The target is the archaeal large ribosomal subunit protein uL23.

Target sequence: MNVDQASKIILKPYITEKTFAMVENESKICFIVERSASKPEIAEAVKALYNQNVTNVNTARTIYGKKAFVQFENTEKARDLATKIGML

Starting nanobody, numbered sequentially along the chain: QLQLVESGGGLVQPGGSLRLSCEASGFTFSKREMYWYRQAPGKQRELVAFIGPNGYTNYADSVKGRFTISRDNAKNTVYLQMNSLRPEDTAIYYCVTKEYLGDGATLYWGKGTPVTVSS

Predicted structure:
Amino acid sequence: MNVDQASKIILKPYITEKTFAMVENESKICFIVERSASKPEIAEAVKALYNQNVTNVNTARTIYGKKAFVQFENTEKARDLATKIGML
Amino acid sequence: QLQLVESGGGLVQPGGSLRLSCEASGFTFSKREMYWYRQAPGKQRELVAFIGPNGYTNYADSVKGRFTISRDNAKNTVYLQMNSLRPEDTAIYYCVTKEYLGDGATLYWGKGTPVTVSS
Repeated sequence: MNVDQASKIILKPYITEKTFAMVENESKICFIVERSASKPEIAEAVKALYNQNVTNVNTARTIYGKKAFVQFENTEKARDLATKIGML
Repeated sequence: QLQLVESGGGLVQPGGSLRLSCEASGFTFSKREMYWYRQAPGKQRELVAFIGPNGYTNYADSVKGRFTISRDNAKNTVYLQMNSLRPEDTAIYYCVTKEYLGDGATLYWGKGTPVTVSS
């Protein structure tokens, strides 16, 4: 998967007090993703955009769009990515 | 309102260099991801590079090592330095940003700046 394809799947980080805390507590970042994207496609897209290995993906459909809860290898890697994408 | 104005395109020989600029207004530039897209004649628009608000960058494989995206938040400007240009880089280059509305994103496109790489 190239960067162009990946950019159409991963739309933006989803930032709330709860999802912000997930970075430290669960090594997870929540993204808004393309509605039709599968869990494997989401993992591949995150790897293509940000060069980070993904260990698990869970999704939830909401009235605001499709959320993907993306788990990384450890909290340090999740924190590093959260900083790079402007979550803080 | 939101405006993106590209400049710096032109005619250049293979192996040459160009620097594209995009001046942005009408939004908080320092907090936005900025993108360069291109469209070659008869082809679909493709992502060339992007730069995040904190300076993280990534590139299409076809331009890695040759193109460099950068930003100057004080000037509300994003740049594309294009080195070792090839005829395949001939395209209209567009500055782009995303706005997120509900469950989707809207792309805002500049008018484009044409780049021709030809002997």

All structures and binding changes here are computed predictions, unconfirmed by experiment.

## Mutant 1

Problem: The binder's Asn58 hydrogen-bonds to the target backbone at Ala48 and Leu49, Tyr100 at Leu11, and Asp103 at Tyr64. How does Asn58→Asp + Tyr100→Gly + Asp103→Lys fare?

Solution: It ranks worse, so the starting design remains the baseline. No reliable pose emerges, leaving the lost ring and the altered charges all suspect.

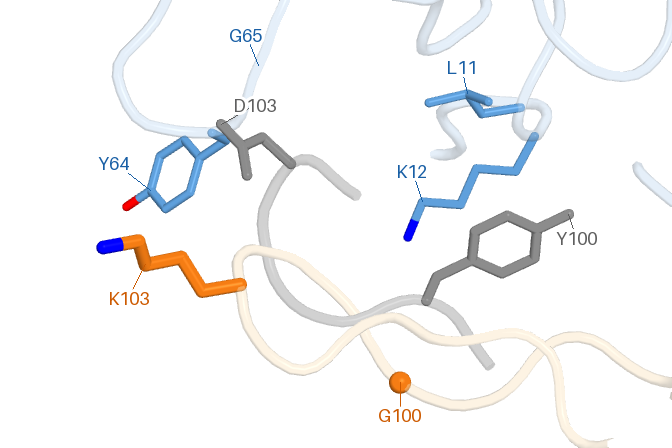
Asp103→Lys and Tyr100→Gly are overlaid on the earlier pose, with old side chains gray, new ones orange, and target Leu11, Lys12 and Tyr64 blue. Only one of the repeated predictions is pictured each time, with dashes for its possible hydrogen bonds; the text goes by what most predictions agree on, which may be fewer bonds.

## Mutant 2

Problem: The binder's Phe50 touches target Val3 and Leu49, Tyr56 lies against Tyr50 and Lys84, and Tyr100 against Leu11 and Lys12. What follows from Phe50→Ser + Tyr56→Leu + Tyr100→Phe?

Solution: The calculation disfavors it and cannot place it confidently. Removing two aromatic rings may sacrifice nonpolar contact.

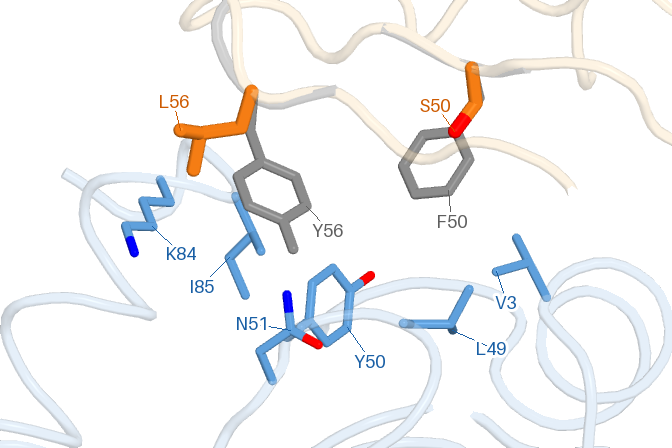
Tyr56→Leu and Phe50→Ser are overlaid on the earlier pose near target Val3, Leu49, Tyr50 and Lys84.

## Mutant 3

Problem: In the binder's CDR3 loop, Glu99 makes no lasting contact, while Asp103 meets target Tyr64 and Gly65. What does Glu99→Gly + Asp103→Leu do?

Solution: It ranks better and becomes the baseline. Leu103 rests against target Tyr14 and Tyr64, whose rings plausibly prefer a nonpolar neighbor. Gly99 has no steady partner but could contribute indirectly.

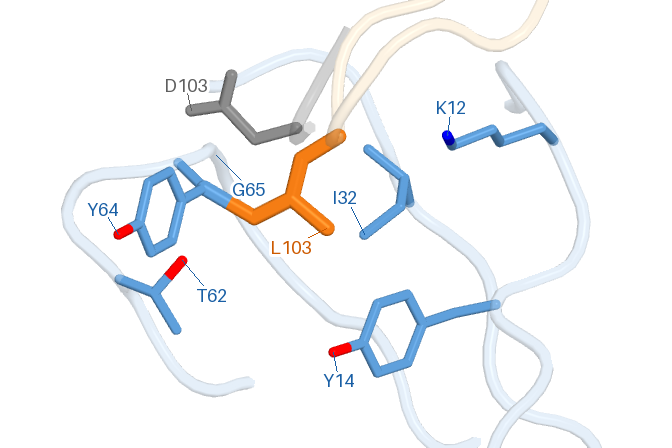
Asp103→Leu appears near target Tyr14 and Tyr64, with the old binder overlaid on the new pose.

## Mutant 4

Problem: The binder's Lys98 now hydrogen-bonds to the backbone of target Ile10 and Leu11. How does the charge-preserving Lys98→Arg compare?

Solution: It ranks far worse and is dropped. The bulkier guanidinium group may fit poorly in this version of the loop, but there is no trustworthy pose to check.

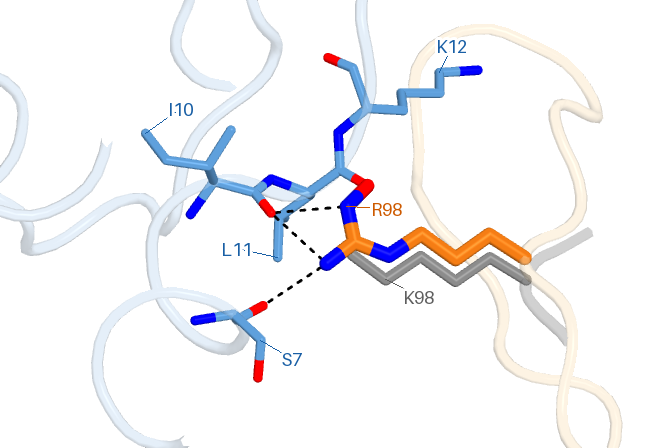
Lys98→Arg is shown with target Ser7, Ile10 and Leu11.

## Mutant 5

Problem: The binder's Thr57 has no steady contact, and Tyr100 leans on target Lys12. What comes of Thr57→Ser + Tyr100→Phe?

Solution: The pair is computed to be favorable, and both are kept. Ser57 gains no partner, while Phe100 touches target Leu11 and Lys12. A ring without a hydroxyl may better suit their hydrocarbon portions.

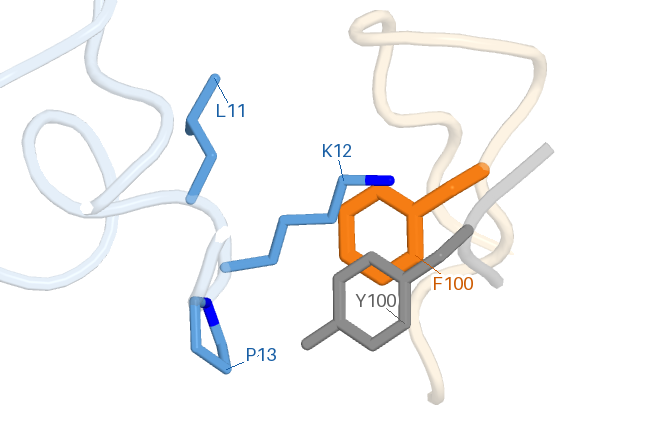
Tyr100→Phe appears beside target Leu11, Lys12 and Pro13.

## Mutant 6

Problem: The binder's Leu103 sits against target Tyr14, Ile32 and Tyr64. How does Leu103→Phe rank?

Solution: It outperforms the baseline in silico and replaces it. Phe103 contacts target Tyr64 and Gly65 in this model. A flat ring may fit that loop better, though the contacts alone do not explain the gain.

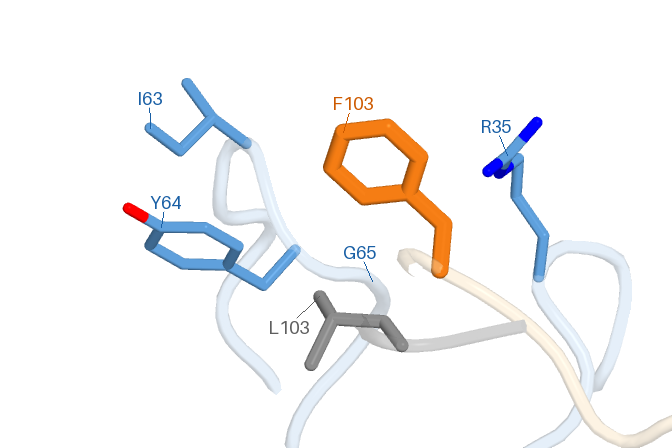
Leu103→Phe appears near target Tyr64 and Gly65, with the old binder overlaid on the new pose.

## Mutant 7

Problem: The binder's Phe100 covers target Leu11 and Lys12, and Phe103 covers Tyr64 and Gly65. What about Phe100→Trp + Phe103→Ser?

Solution: It underperforms in silico. Trp100 keeps the same partners, Ser103 touches only target Tyr64, and binder Phe50 gains target Tyr50. Serine may offer too little surface, or tryptophan too much bulk.

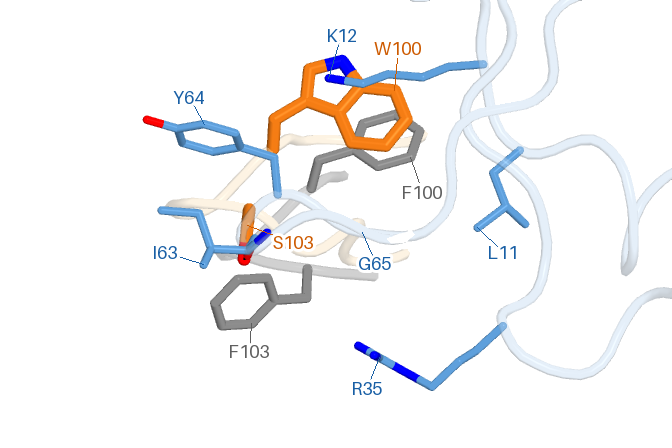
Phe103→Ser and Phe100→Trp are shown with target Leu11, Lys12, Tyr64 and Gly65.

## Mutant 8

Problem: The binder's Glu33, in CDR1, grazes target Tyr50, while Phe103 rests on Tyr64 and Gly65. Where does Glu33→Val + Phe103→Arg land?

Solution: It is strongly disfavored by the calculation, with no dependable pose. Charge may suit position 103 poorly, although Val33 could also be responsible.

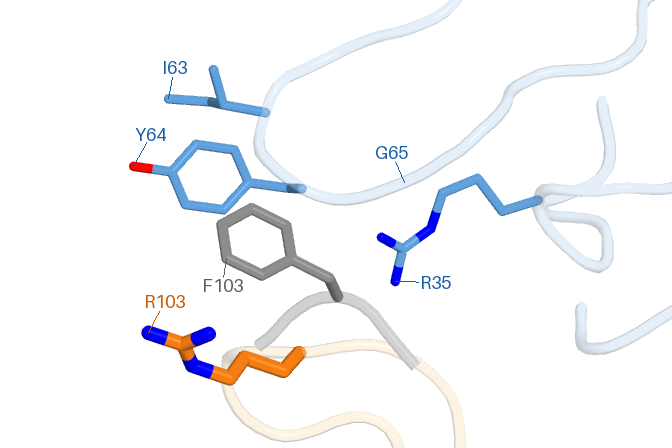
Phe103→Arg appears near target Arg35, Tyr64 and Gly65.

## Mutant 9

Problem: In the binder's CDR2, Asn54 hydrogen-bonds to the target backbone at Thr83, and Tyr56 at Leu49 and Tyr50. What does Asn54→Gly + Tyr56→Phe do?

Solution: It ranks about the same, and the baseline stays. Those bonds disappear, but both new residues bond backbone to backbone with target Lys84, perhaps offsetting the loss.

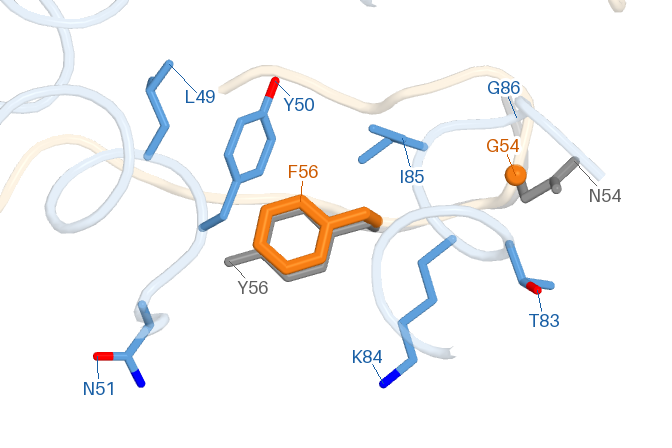
Tyr56→Phe and Asn54→Gly are shown with target Leu49, Tyr50, Thr83 and Lys84.

## Mutant 10

Problem: In this baseline, binder Lys98 bonds to the backbone of target Ser7 and Ile10. How does Lys98→Arg fare here?

Solution: It is computed to be highly unfavorable. Arg98 adds bonding and packing with target Leu11, and the binder's framework Leu47 gains a backbone hydrogen bond to Asp4. Binder Phe103 loses target Gly65, which hardly explains so large a drop.

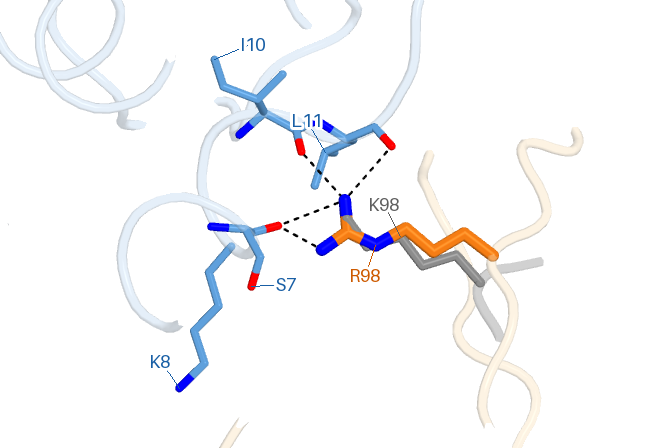
Lys98→Arg appears beside target Ser7, Lys8, Ile10 and Leu11.

## Mutant 11

Problem: The binder's Gly52 and Gly104 lack steady contacts, and Lys98 bonds to target Ser7 and Ile10. What results from Gly52→Ala + Lys98→Arg + Gly104→Glu?

Solution: The calculation favors it, and all three carry forward. Ala52 touches target Ile85, Glu104 forms a salt bridge with target Arg35, and Arg98 and Leu47 repeat their contacts from mutant 10. Since arginine alone is disfavored, the gain probably depends on Ala52, Glu104 or both.

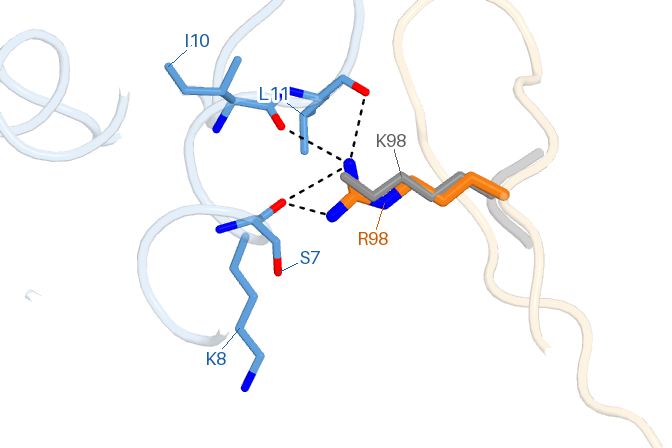
Lys98→Arg is drawn with target Ser7, Ile10 and Leu11.

## Mutant 12

Problem: The binder's Tyr59 brushes target Val3, and Phe100 lies on Leu11 and Lys12. How does Tyr59→Lys + Phe100→Trp compare?

Solution: It ranks worse. Both positions keep their partners, but binder Tyr56 loses its bond to target Tyr50. Tryptophan features in two disfavored mutants, suggesting excess bulk, though neither isolates it.

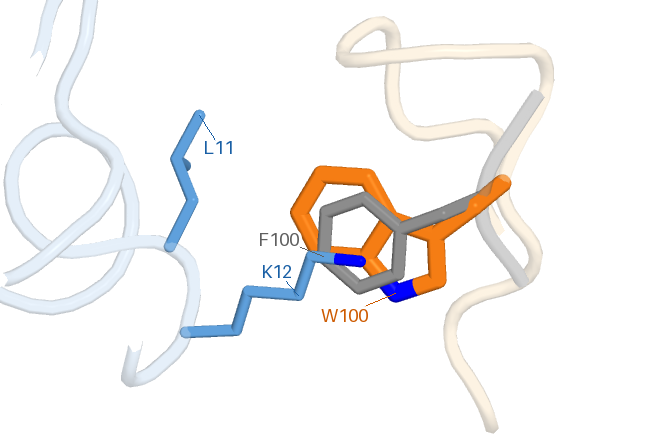
Phe100→Trp appears against target Leu11 and Lys12.

## Mutant 13

Problem: The binder's Asn54 bonds to target Thr83 and Lys84 and touches Gly86, while Tyr59 skims Val3. What follows from Asn54→Gly + Tyr59→Phe?

Solution: It ranks far better and becomes the baseline. Binder Gly54, Gly55 and Tyr56 all bond backbone to backbone with target Lys84, while Phe59 stays peripheral. Glycine's flexibility probably lets the turn settle against the target, and unlike in mutant 9, Tyr56 keeps its hydroxyl. Phe59 may also contribute.

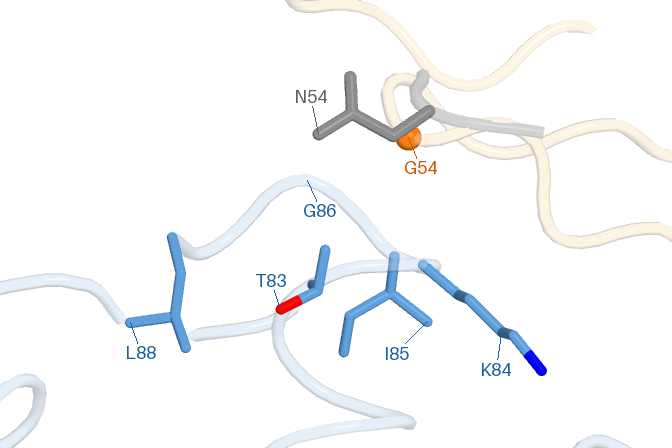
Asn54→Gly is shown with target Thr83, Lys84 and Gly86.

## Mutant 14

Problem: The binder's Ala52 touches target Ile85, and Gly54 bonds to Lys84. What does Ala52→Leu + Gly54→Asn do?

Solution: It greatly underperforms in silico. Leu52 reaches target Tyr50, Lys84 and Ile85, and Asn54 bonds to Thr83, but the turn's backbone bonds to Lys84 vanish. The larger side chains may prop it away.

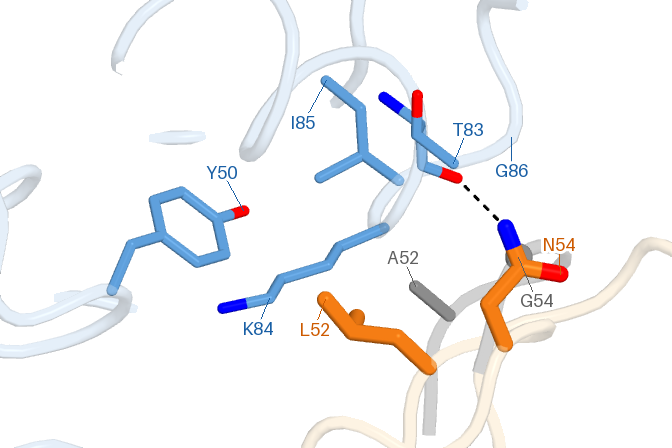
Ala52→Leu and Gly54→Asn appear near target Tyr50, Thr83, Lys84 and Ile85.

## Mutant 15

Problem: The binder's Tyr35 just reaches target Leu11, and Phe50 rests on Val3 and Leu49. How does Tyr35→Ile + Phe50→Trp rank?

Solution: It ranks far worse. Ile35 makes no steady contact, and Trp50 trades target Val3 for Tyr50. Binder Leu47 loses target Val3 and its Asp4 bond, and Gly54 loses its Lys84 bond, suggesting that the larger ring shifts the interface.

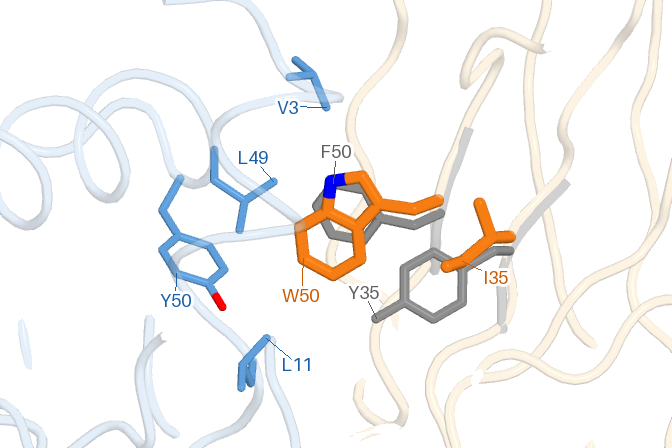
Phe50→Trp and Tyr35→Ile are shown with target Val3, Leu11, Leu49 and Tyr50.

## Mutant 16

Problem: The binder's Arg98 bonds to the backbone of target Ser7, Ile10 and Leu11. What happens with Arg98→Lys?

Solution: It is computed to be about neutral, so Arg98 stays. Lysine still bonds to target Ser7 and Leu11, suggesting that either positively charged donor serves in this setting.

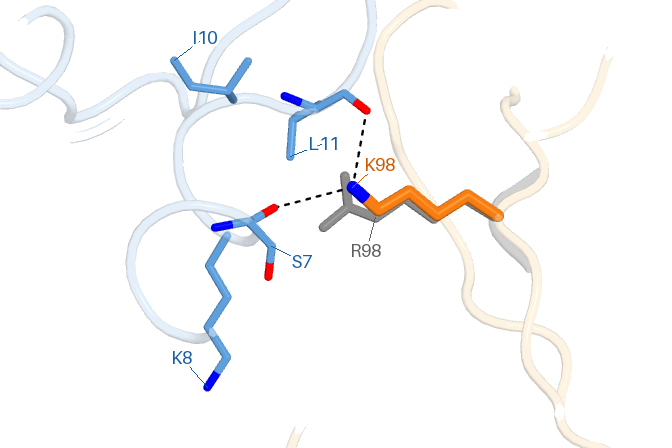
Arg98→Lys appears beside target Ser7, Ile10 and Leu11.

## The final design

Mutant 13 is the overall best, ranking far better than the start, with a confidently predicted interface. It carries Gly52→Ala + Asn54→Gly + Thr57→Ser + Tyr59→Phe + Lys98→Arg + Glu99→Gly + Tyr100→Phe + Asp103→Phe + Gly104→Glu.

Final sequence: QLQLVESGGGLVQPGGSLRLSCEASGFTFSKREMYWYRQAPGKQRELVAFIAPGGYSNFADSVKGRFTISRDNAKNTVYLQMNSLRPEDTAIYYCVTRGFLGFEATLYWGKGTPVTVSS

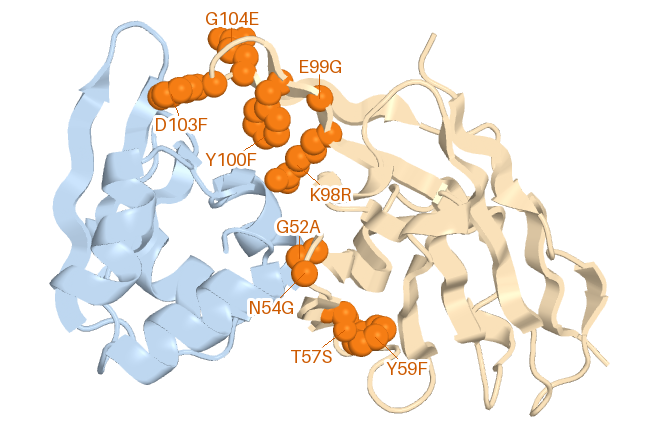
The final complex shows the target pale blue, the binder pale orange, and substituted side chains as orange spheres.

## What this target wants

In CDR2, the predictions favor small residues, Ala52 beside target Ile85 and Gly54 in a turn bonded to the Lys84 backbone. Binder Tyr56 and Asn58 supply hydrogen bonds to the target backbone around Leu49, while nonpolar Leu47 and Phe50 cover target Val3.

In CDR3, they favor a positive donor at 98 for the target backbone around Ser7 and Leu11, phenylalanine at 100 against Leu11 and Lys12, and phenylalanine at 103, finally modelled against Tyr14, Ile32 and Tyr64 through Lys67. Glu104 may help, though its salt bridge is not among the final contacts.

The calculation disfavors mutants with tryptophan at binder position 50 or 100, larger residues at 52 and 54 together, or small polar or charged residues at 103, all judged in combinations. Arginine at 98 depends on its setting, and shows that extra contacts do not guarantee stronger predicted binding.